# Designing a nanobody against very short patch repair endonuclease

The target is the very short patch repair endonuclease of *Chryseolinea soli*.

Target sequence: MDTVTKEKRSWMMSRVGPKNTAPERILSRLLRKNKIRYRKHLKSLPGTPDFTLSELRTVIFVHGCFWHGHKNCKYYKLPDTNSVFWKQKVEANRLRDRTKSRVLKKAGWRVVTVWQCQLRKSEFLDKLFTKLTSE

Starting nanobody, numbered sequentially along the chain: QVQLVESGGGLVQAGGSLRLSCVVSGSVSDVILMGWYRQAPGKQRELVAAISGFGSTLYVDSVKGRFTISKDNAKKTVYLQMNSLKPEDTADYFCNLRGYDGGYLEVWGQGTQVTVSS

Backbone model:
């Protein structure tokens, strides 16, 4: 809590977007601060989840809002240039995401998706922690 | 203000290589996507390659296998390595940044010319 929330820099504004505040690093800090054990990019699981919380039987996928098509999100706006190409690319990504989630759920995992836009909100981080620990 | 400065263009013989650089200056709270576009005389600007804030990449078919997009977060730079260049790759190459900073933001660089001679 002390390093991320108090600094108001979930995503640091050094110059060029968040090079030192990559979304996965923000989530790593939250998990470590709250003493939740995790593995990153565990290849033995379908879809290679960004975080695997074995003790909570939970996997977390961290999605960029544009690349994975976060519906009704202000960060998700298809470019006007090559719009058909981009629409098809994003739709294929969404299908792949749904397939991975379905497989993991059938294998007994709770699947949590964390969107890029959510990681900038301290209220979301508090809710996420509560969700992860309440079962 | 966010600005994009391209460099690395020039004249090169067919089969040659060039590396374009796009340096991002200023700050933006959330970079969504960066890309390289190109525009040949009399043609529309077209996507060449893109890289997301999370590092995912894609390429259009005409450059696949010959061009590589990458980034160096420490230098705030996006690169386009262009190998096996062909005369049809001749164009102005533009860097593009799409982000969010209190509102949707799109920034273009001023371009760098690549000329591939036969």
């Amino acid at each position: 809590m002390d390093t991320v929330t108090k600094e108001k820099r979930s995503w640091m504004m050094s110059r060029v977007g968040p090079k030192n505040t990559a979304p996965e690093r923000i989530l790593s800090r939250l998990l470590r601060k709250n003493k939740i054990r995790y593995r990153k990019h565990l290849k033995s699981l379908p879809g290679t989840p960004d975080f695997t919380l074995s003790e909570l039987r939970t996997v977390i996928f961290v999605h960029g809002c544009f690349w994975h098509g976060h519906k009704n999100c202000k960060y998700y706006k298809l470019p006007d240039t090559n719009s058909v190409f981009w629409k098809q690319k994003v739709e294929a990504n969404r299908l792949r995401d749904r397939t991975k989630s379905r497989v993991l759920k059938k294998a007994g995992w709770r699947v949590v998706t964390v969107w890029q836009c959510q990681l900038r909100k301290s209220e979301f981080l508090d809710k996420l922690f509560t969700k992860l620990t309440s079962e | 203000q966010v600005q994009l400065v391209e460099s690395g263009g020039g004249l090169v013989q067919a089969g040659g290589s060039l590396r374009l650089s796009c340096v991002v200056s200023g700050s933006v709270s959330d970079v969504i996507l960066m890309g390289w576009y190109r525009q040949a005389p009399g043609k529309q600007r077209e996507l060449v390659a893109a890289i997301s804030g999370f590092g995912s990449t894609l390429y259009v078919d005409s450059v696949k296998g010959r061009f590589t997009i990458s980034k160096d977060n420490a230098k705030k730079t996006v690169y386009l390595q262009m190998n096996s260049l062909k005369p049809e790759d001749t164009a102005d190459y533009f860097c593009n940044l799409r982000g969010y900073d209190g509102g949707y933001l799109e920034v273009w660089g001023q371009g760098t010319q690549v000329t591939v001679s036969s």

All structures and binding effects described here are computed predictions, not measurements.

## CDR1 and its neighboring loops

The first design combines S29P, I32V and S56A, and is predicted to bind less tightly than the starting nanobody, which remains the running best. The pose shifts, and V32 keeps target F66 but loses Y75. The shorter side chain may contribute, though the mutations are not tested separately.

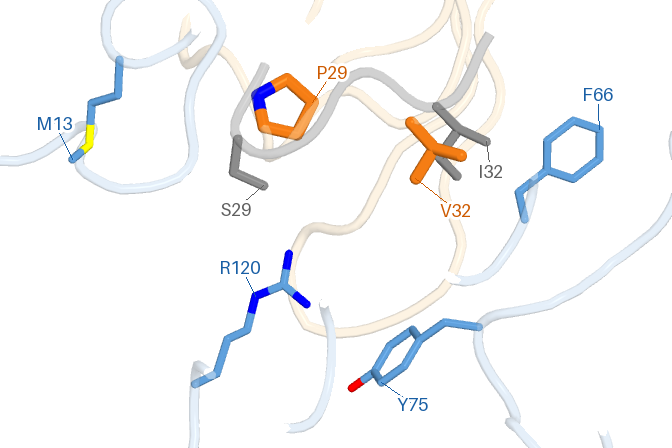
I32V and S29P near target F66, Y75 and R120, with old side chains in gray, new ones in orange and target residues in blue. Throughout, dashed lines are the polar contacts of just the one model drawn; the text follows the consensus of the predictions, so the two can differ.

Between the running best and the S52D/R98F variant, the better predicted binder is the variant. In a shifted pose, D52 hydrogen-bonds to target W67, while F98 covers target K77, L78 and P79, where arginine met only P79. Either could help, and both are carried forward.

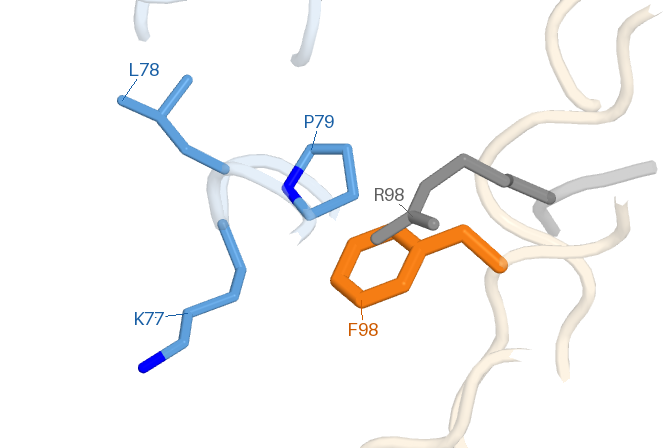
R98F beside target K77, L78 and P79.

As a result of S29E and the reversion F98R, predicted affinity is gained. E29 forms salt bridges with target R9 and R120, plausibly outweighing the smaller footprint of binder R98. Both mutations are kept.

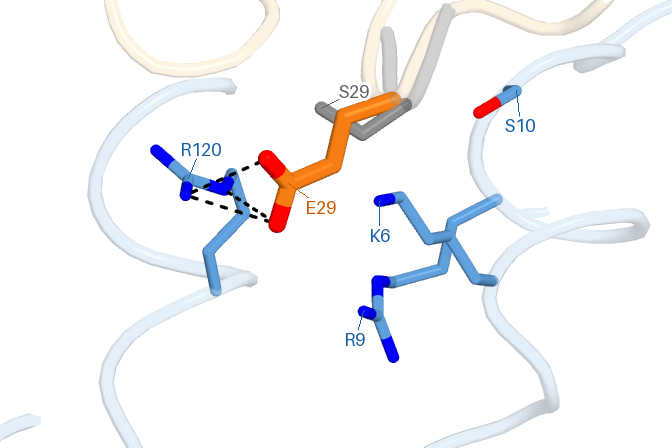
S29E with target K6, R9, S10 and R120, the old binder overlaid on the new pose.

With L33V, G53D and S56R installed, the binder is expected to prove far inferior. R56 pairs with target D50, but the pose moves and V33 loses target W67 and W86, retaining only F66. Valine may be too short to span these aromatic rings.

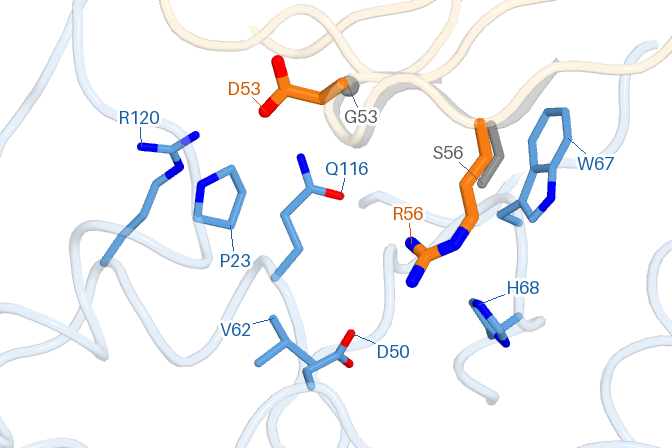
S56R and G53D amid target P23, D50, W67, Q116 and R120.

The S56E/L58F variant's modelled grip is much looser than that of the running best. E56 gains a backbone hydrogen bond to target W67, but F58 loses target W86, and binder E29 gives up its salt bridge to target R120.

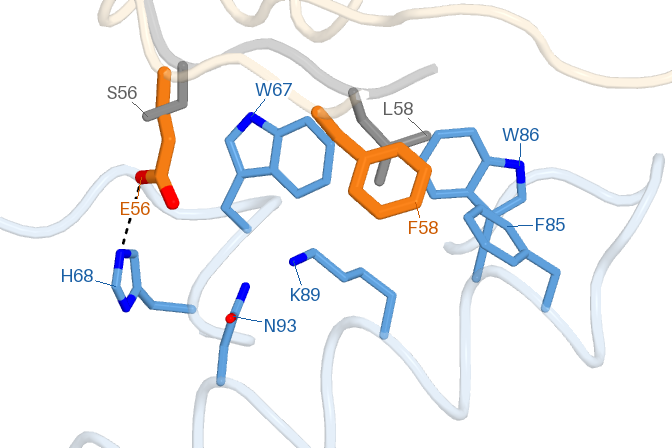
L58F and S56E with target W67, F85, W86 and K89.

The E29T/R98L variant is predicted to bind less tightly than the running best. L98 adds contact with target K77, but neutral T29 cannot maintain the salt bridges to target R9 and R120. As the binder repositions, its I32 also leaves target F66.

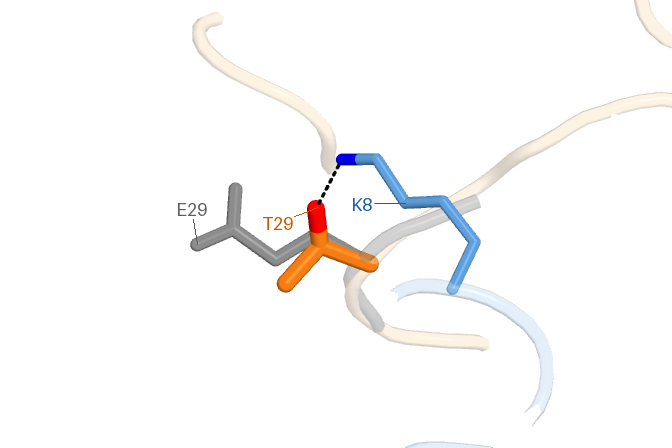
E29T near target K8, with the old binder overlaid on the new pose.

Between the running best and the D30F/S56I/L58I variant, the running best is by far the better predicted binder. The isoleucines keep their predecessors' partners, whereas F30 rests against target Y75 without aspartate's hydrogen bond to it or salt bridge to target R120. Losing that carboxylate is a plausible cause.

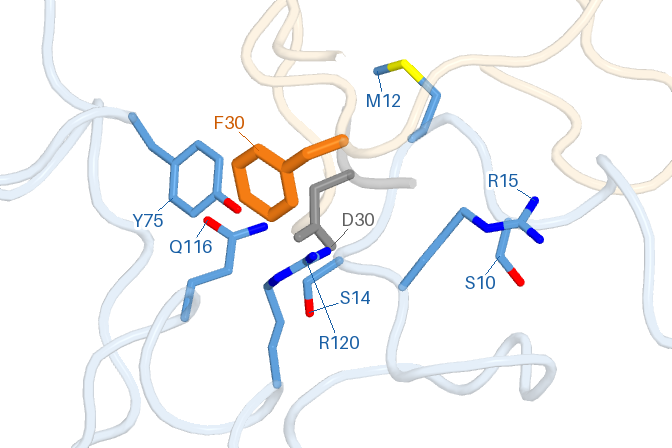
D30F among target residues including Y75, Q116 and R120.

## The surface around target W67

As a result of I32M and D52Y, much of the predicted affinity is lost. Previously, I32 lay against target F66 and Y75, and D52 against target W67. The variant cannot be placed reliably on the target, so its contacts offer no explanation.

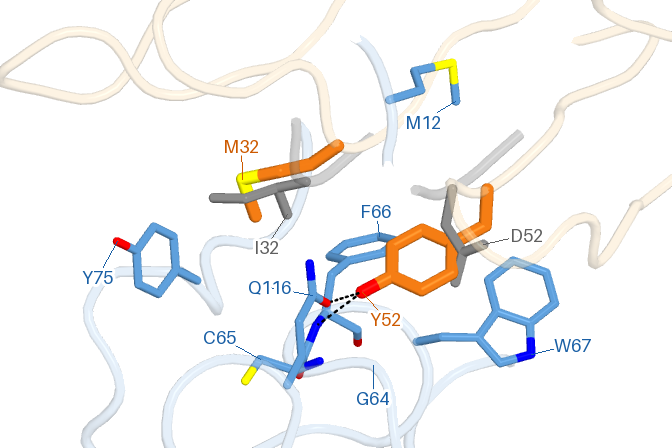
D52Y and I32M with target F66, W67 and Y75.

With I32V, D52G and Y104L installed, the binder is expected to prove inferior. L104 preserves contact with target K77, but V32 again loses target Y75, and G52 only grazes target W67. The smaller residues probably leave this aromatic surface less well covered.

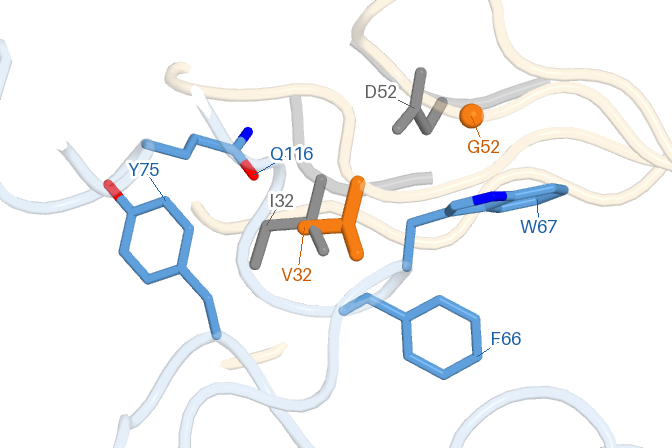
I32V and D52G beside target F66, W67 and Y75.

The L58D variant's modelled grip is tighter than before. D58 gives up target W86 but stays against W67, F85 and K89, now forming a salt bridge with that lysine. Charge pairing likely explains the gain, even though binder K64 also comes near target K89. L58D joins the running best.

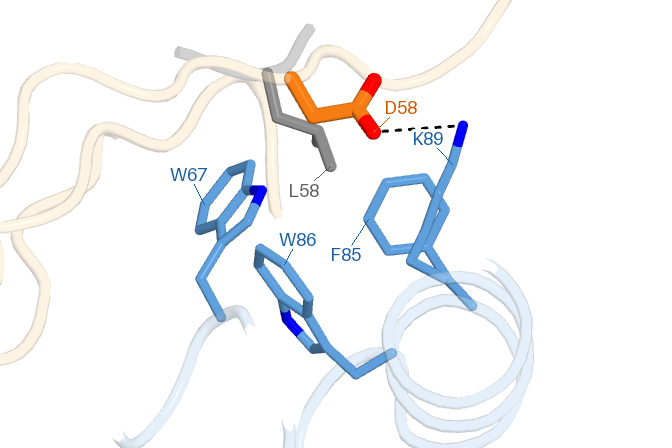
L58D with target W67, F85, W86 and K89.

The S56E/T57I/D58M variant is predicted to bind less tightly than the running best. Contacts at binder positions 56 and 57 change little. M58 has the same neighbors as aspartate but no salt bridge to target K89, supporting the inference that charge matters here.

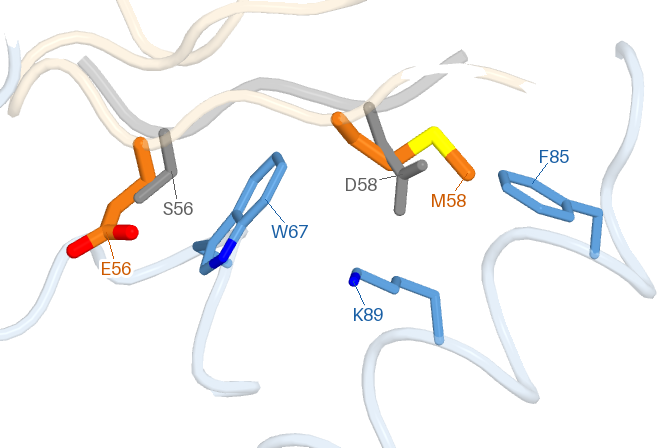
D58M and S56E near target W67, F85 and K89.

Between the running best and the L33D variant, the predictions strongly prefer the running best. D33 hydrogen-bonds to target W67 but loses F66 and W86. That bond probably cannot repay the cost of removing water from a carboxylate and surrendering leucine's hydrophobic contacts.

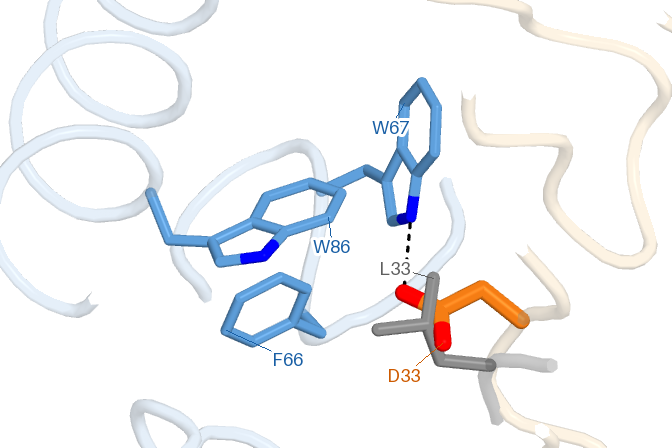
L33D among target F66, W67 and W86.

As a result of S56L, predicted affinity is lost. Leucine touches target W67 just as serine does, so the contacts do not explain the decline.

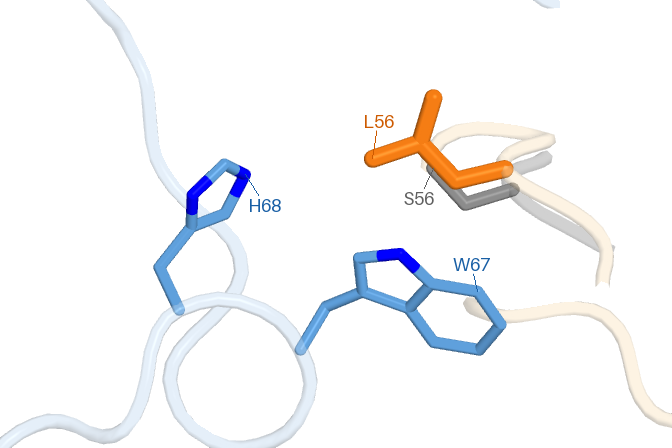
S56L beside target W67 and H68.

With L33F and F54I installed, the binder is expected to prove far inferior. In an altered pose, F33 loses target W67 and W86, while I54 keeps target P23 and Q116 but loses V62, H63 and G64. Both replacements are hydrophobic, which suggests that shape matters too.

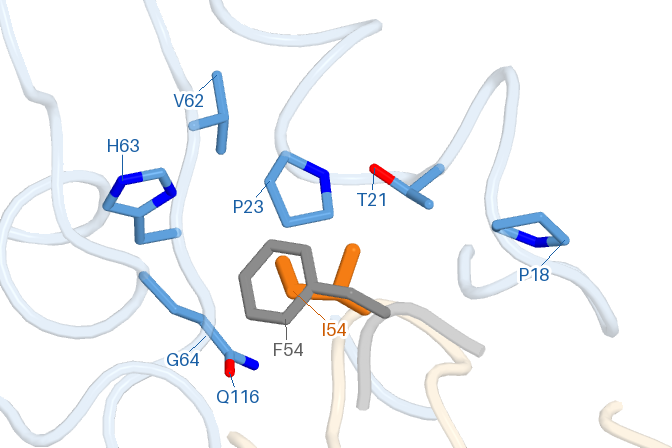
F54I with target P23, V62, H63, G64 and Q116.

## The loops bearing target K74 and R120

The Y100K variant's modelled grip is much looser than before. Y100 lay against target K74 and Y75 and hydrogen-bonded to K74. K100 retains the Y75 contact but brings a positive charge near target K74, and the pose shifts. Repulsion and the missing ring may both contribute.

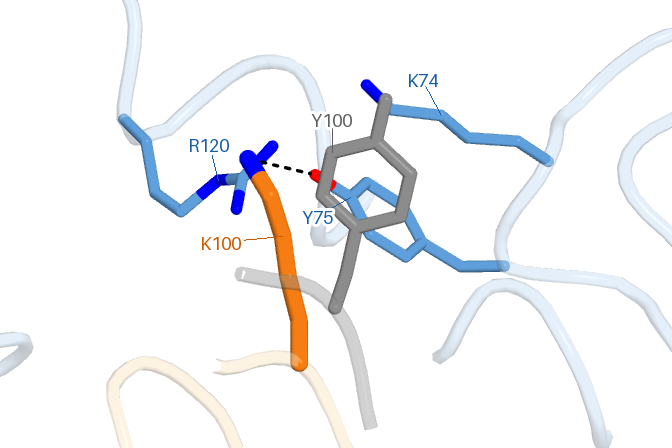
Y100K near target K74, Y75 and R120.

The E29F/S56E variant is predicted to bind about as well as the running best, and is not adopted. By this stage, binder E29 makes only a backbone hydrogen bond to target R120, which F29 loses. The shifted pose also separates binder D30 from target Y75, but hydrogen bonds from E56 to target W67 and H68 may compensate.

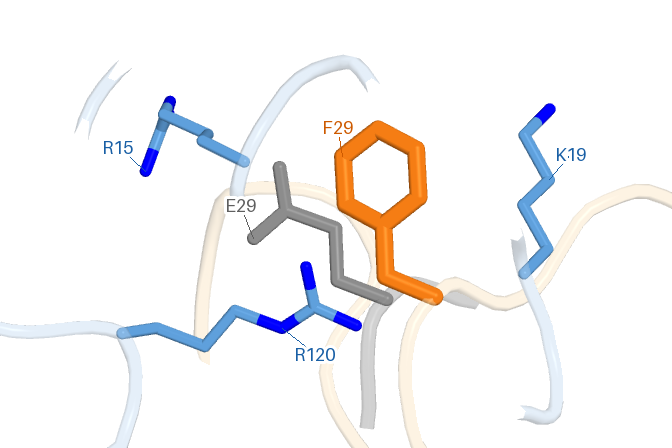
E29F with target R15, K19 and R120, the old binder overlaid on the new pose.

As a result of G26R, E29Q and Y104V, predicted affinity is gained, and all three are kept. R26 has no consistent partner, Q29 only brushes target K19 and R120, and V104 meets target K74 instead of K77. In the adjusted pose, binder R98 hydrogen-bonds to the backbone of target K77. That bond may help, but no single mutation can be credited.

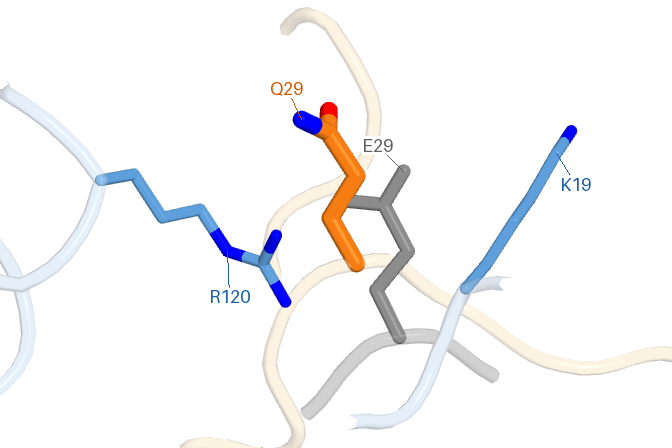
E29Q near target K19 and R120.

## The complete interface

The best design overall differs from the start by G26R, S29Q, S52D, L58D and Y104V. It is predicted to bind far better than the starting nanobody, and its interface is modelled with confidence.

Final sequence: QVQLVESGGGLVQAGGSLRLSCVVSRSVQDVILMGWYRQAPGKQRELVAAIDGFGSTDYVDSVKGRFTISKDNAKKTVYLQMNSLKPEDTADYFCNLRGYDGGVLEVWGQGTQVTVSS

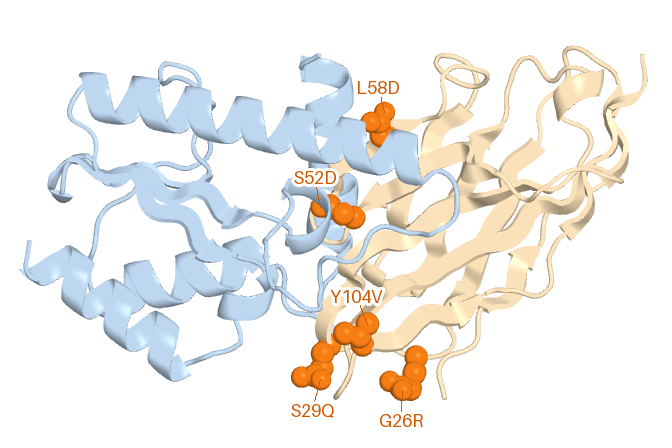
The whole final complex, with the target in pale blue, the binder in pale orange and side chains that differ from the start as orange spheres.

The predictions favor a binder that covers the target's aromatic residues with well-fitting hydrophobic side chains. Binder L33 spans target F66, W67 and W86, binder I32 reaches target F66 and Y75, and framework residues L47 and A50 help cover target W86. Aromatic rings appear to suit binder position 54, against target P23 and V62 to G64, and position 100, against target K74 and Y75.

Around this core, the predictions favor aspartate at binder position 58, opposite target K89. Binder D30, paired with target R120, and D52, beside target W67, also appear useful, though their evidence comes from combined mutations. Binder positions 29 and 104 are more permissive, while serine is the safest choice at 56, where no design with a replacement improves predicted binding.

The predictions argue most directly against aspartate at binder position 33, lysine at 100 and leucine at 56. More tentatively, they discourage shortening I32, reshaping L33 or F54, and removing the negative charge at 30 or 58.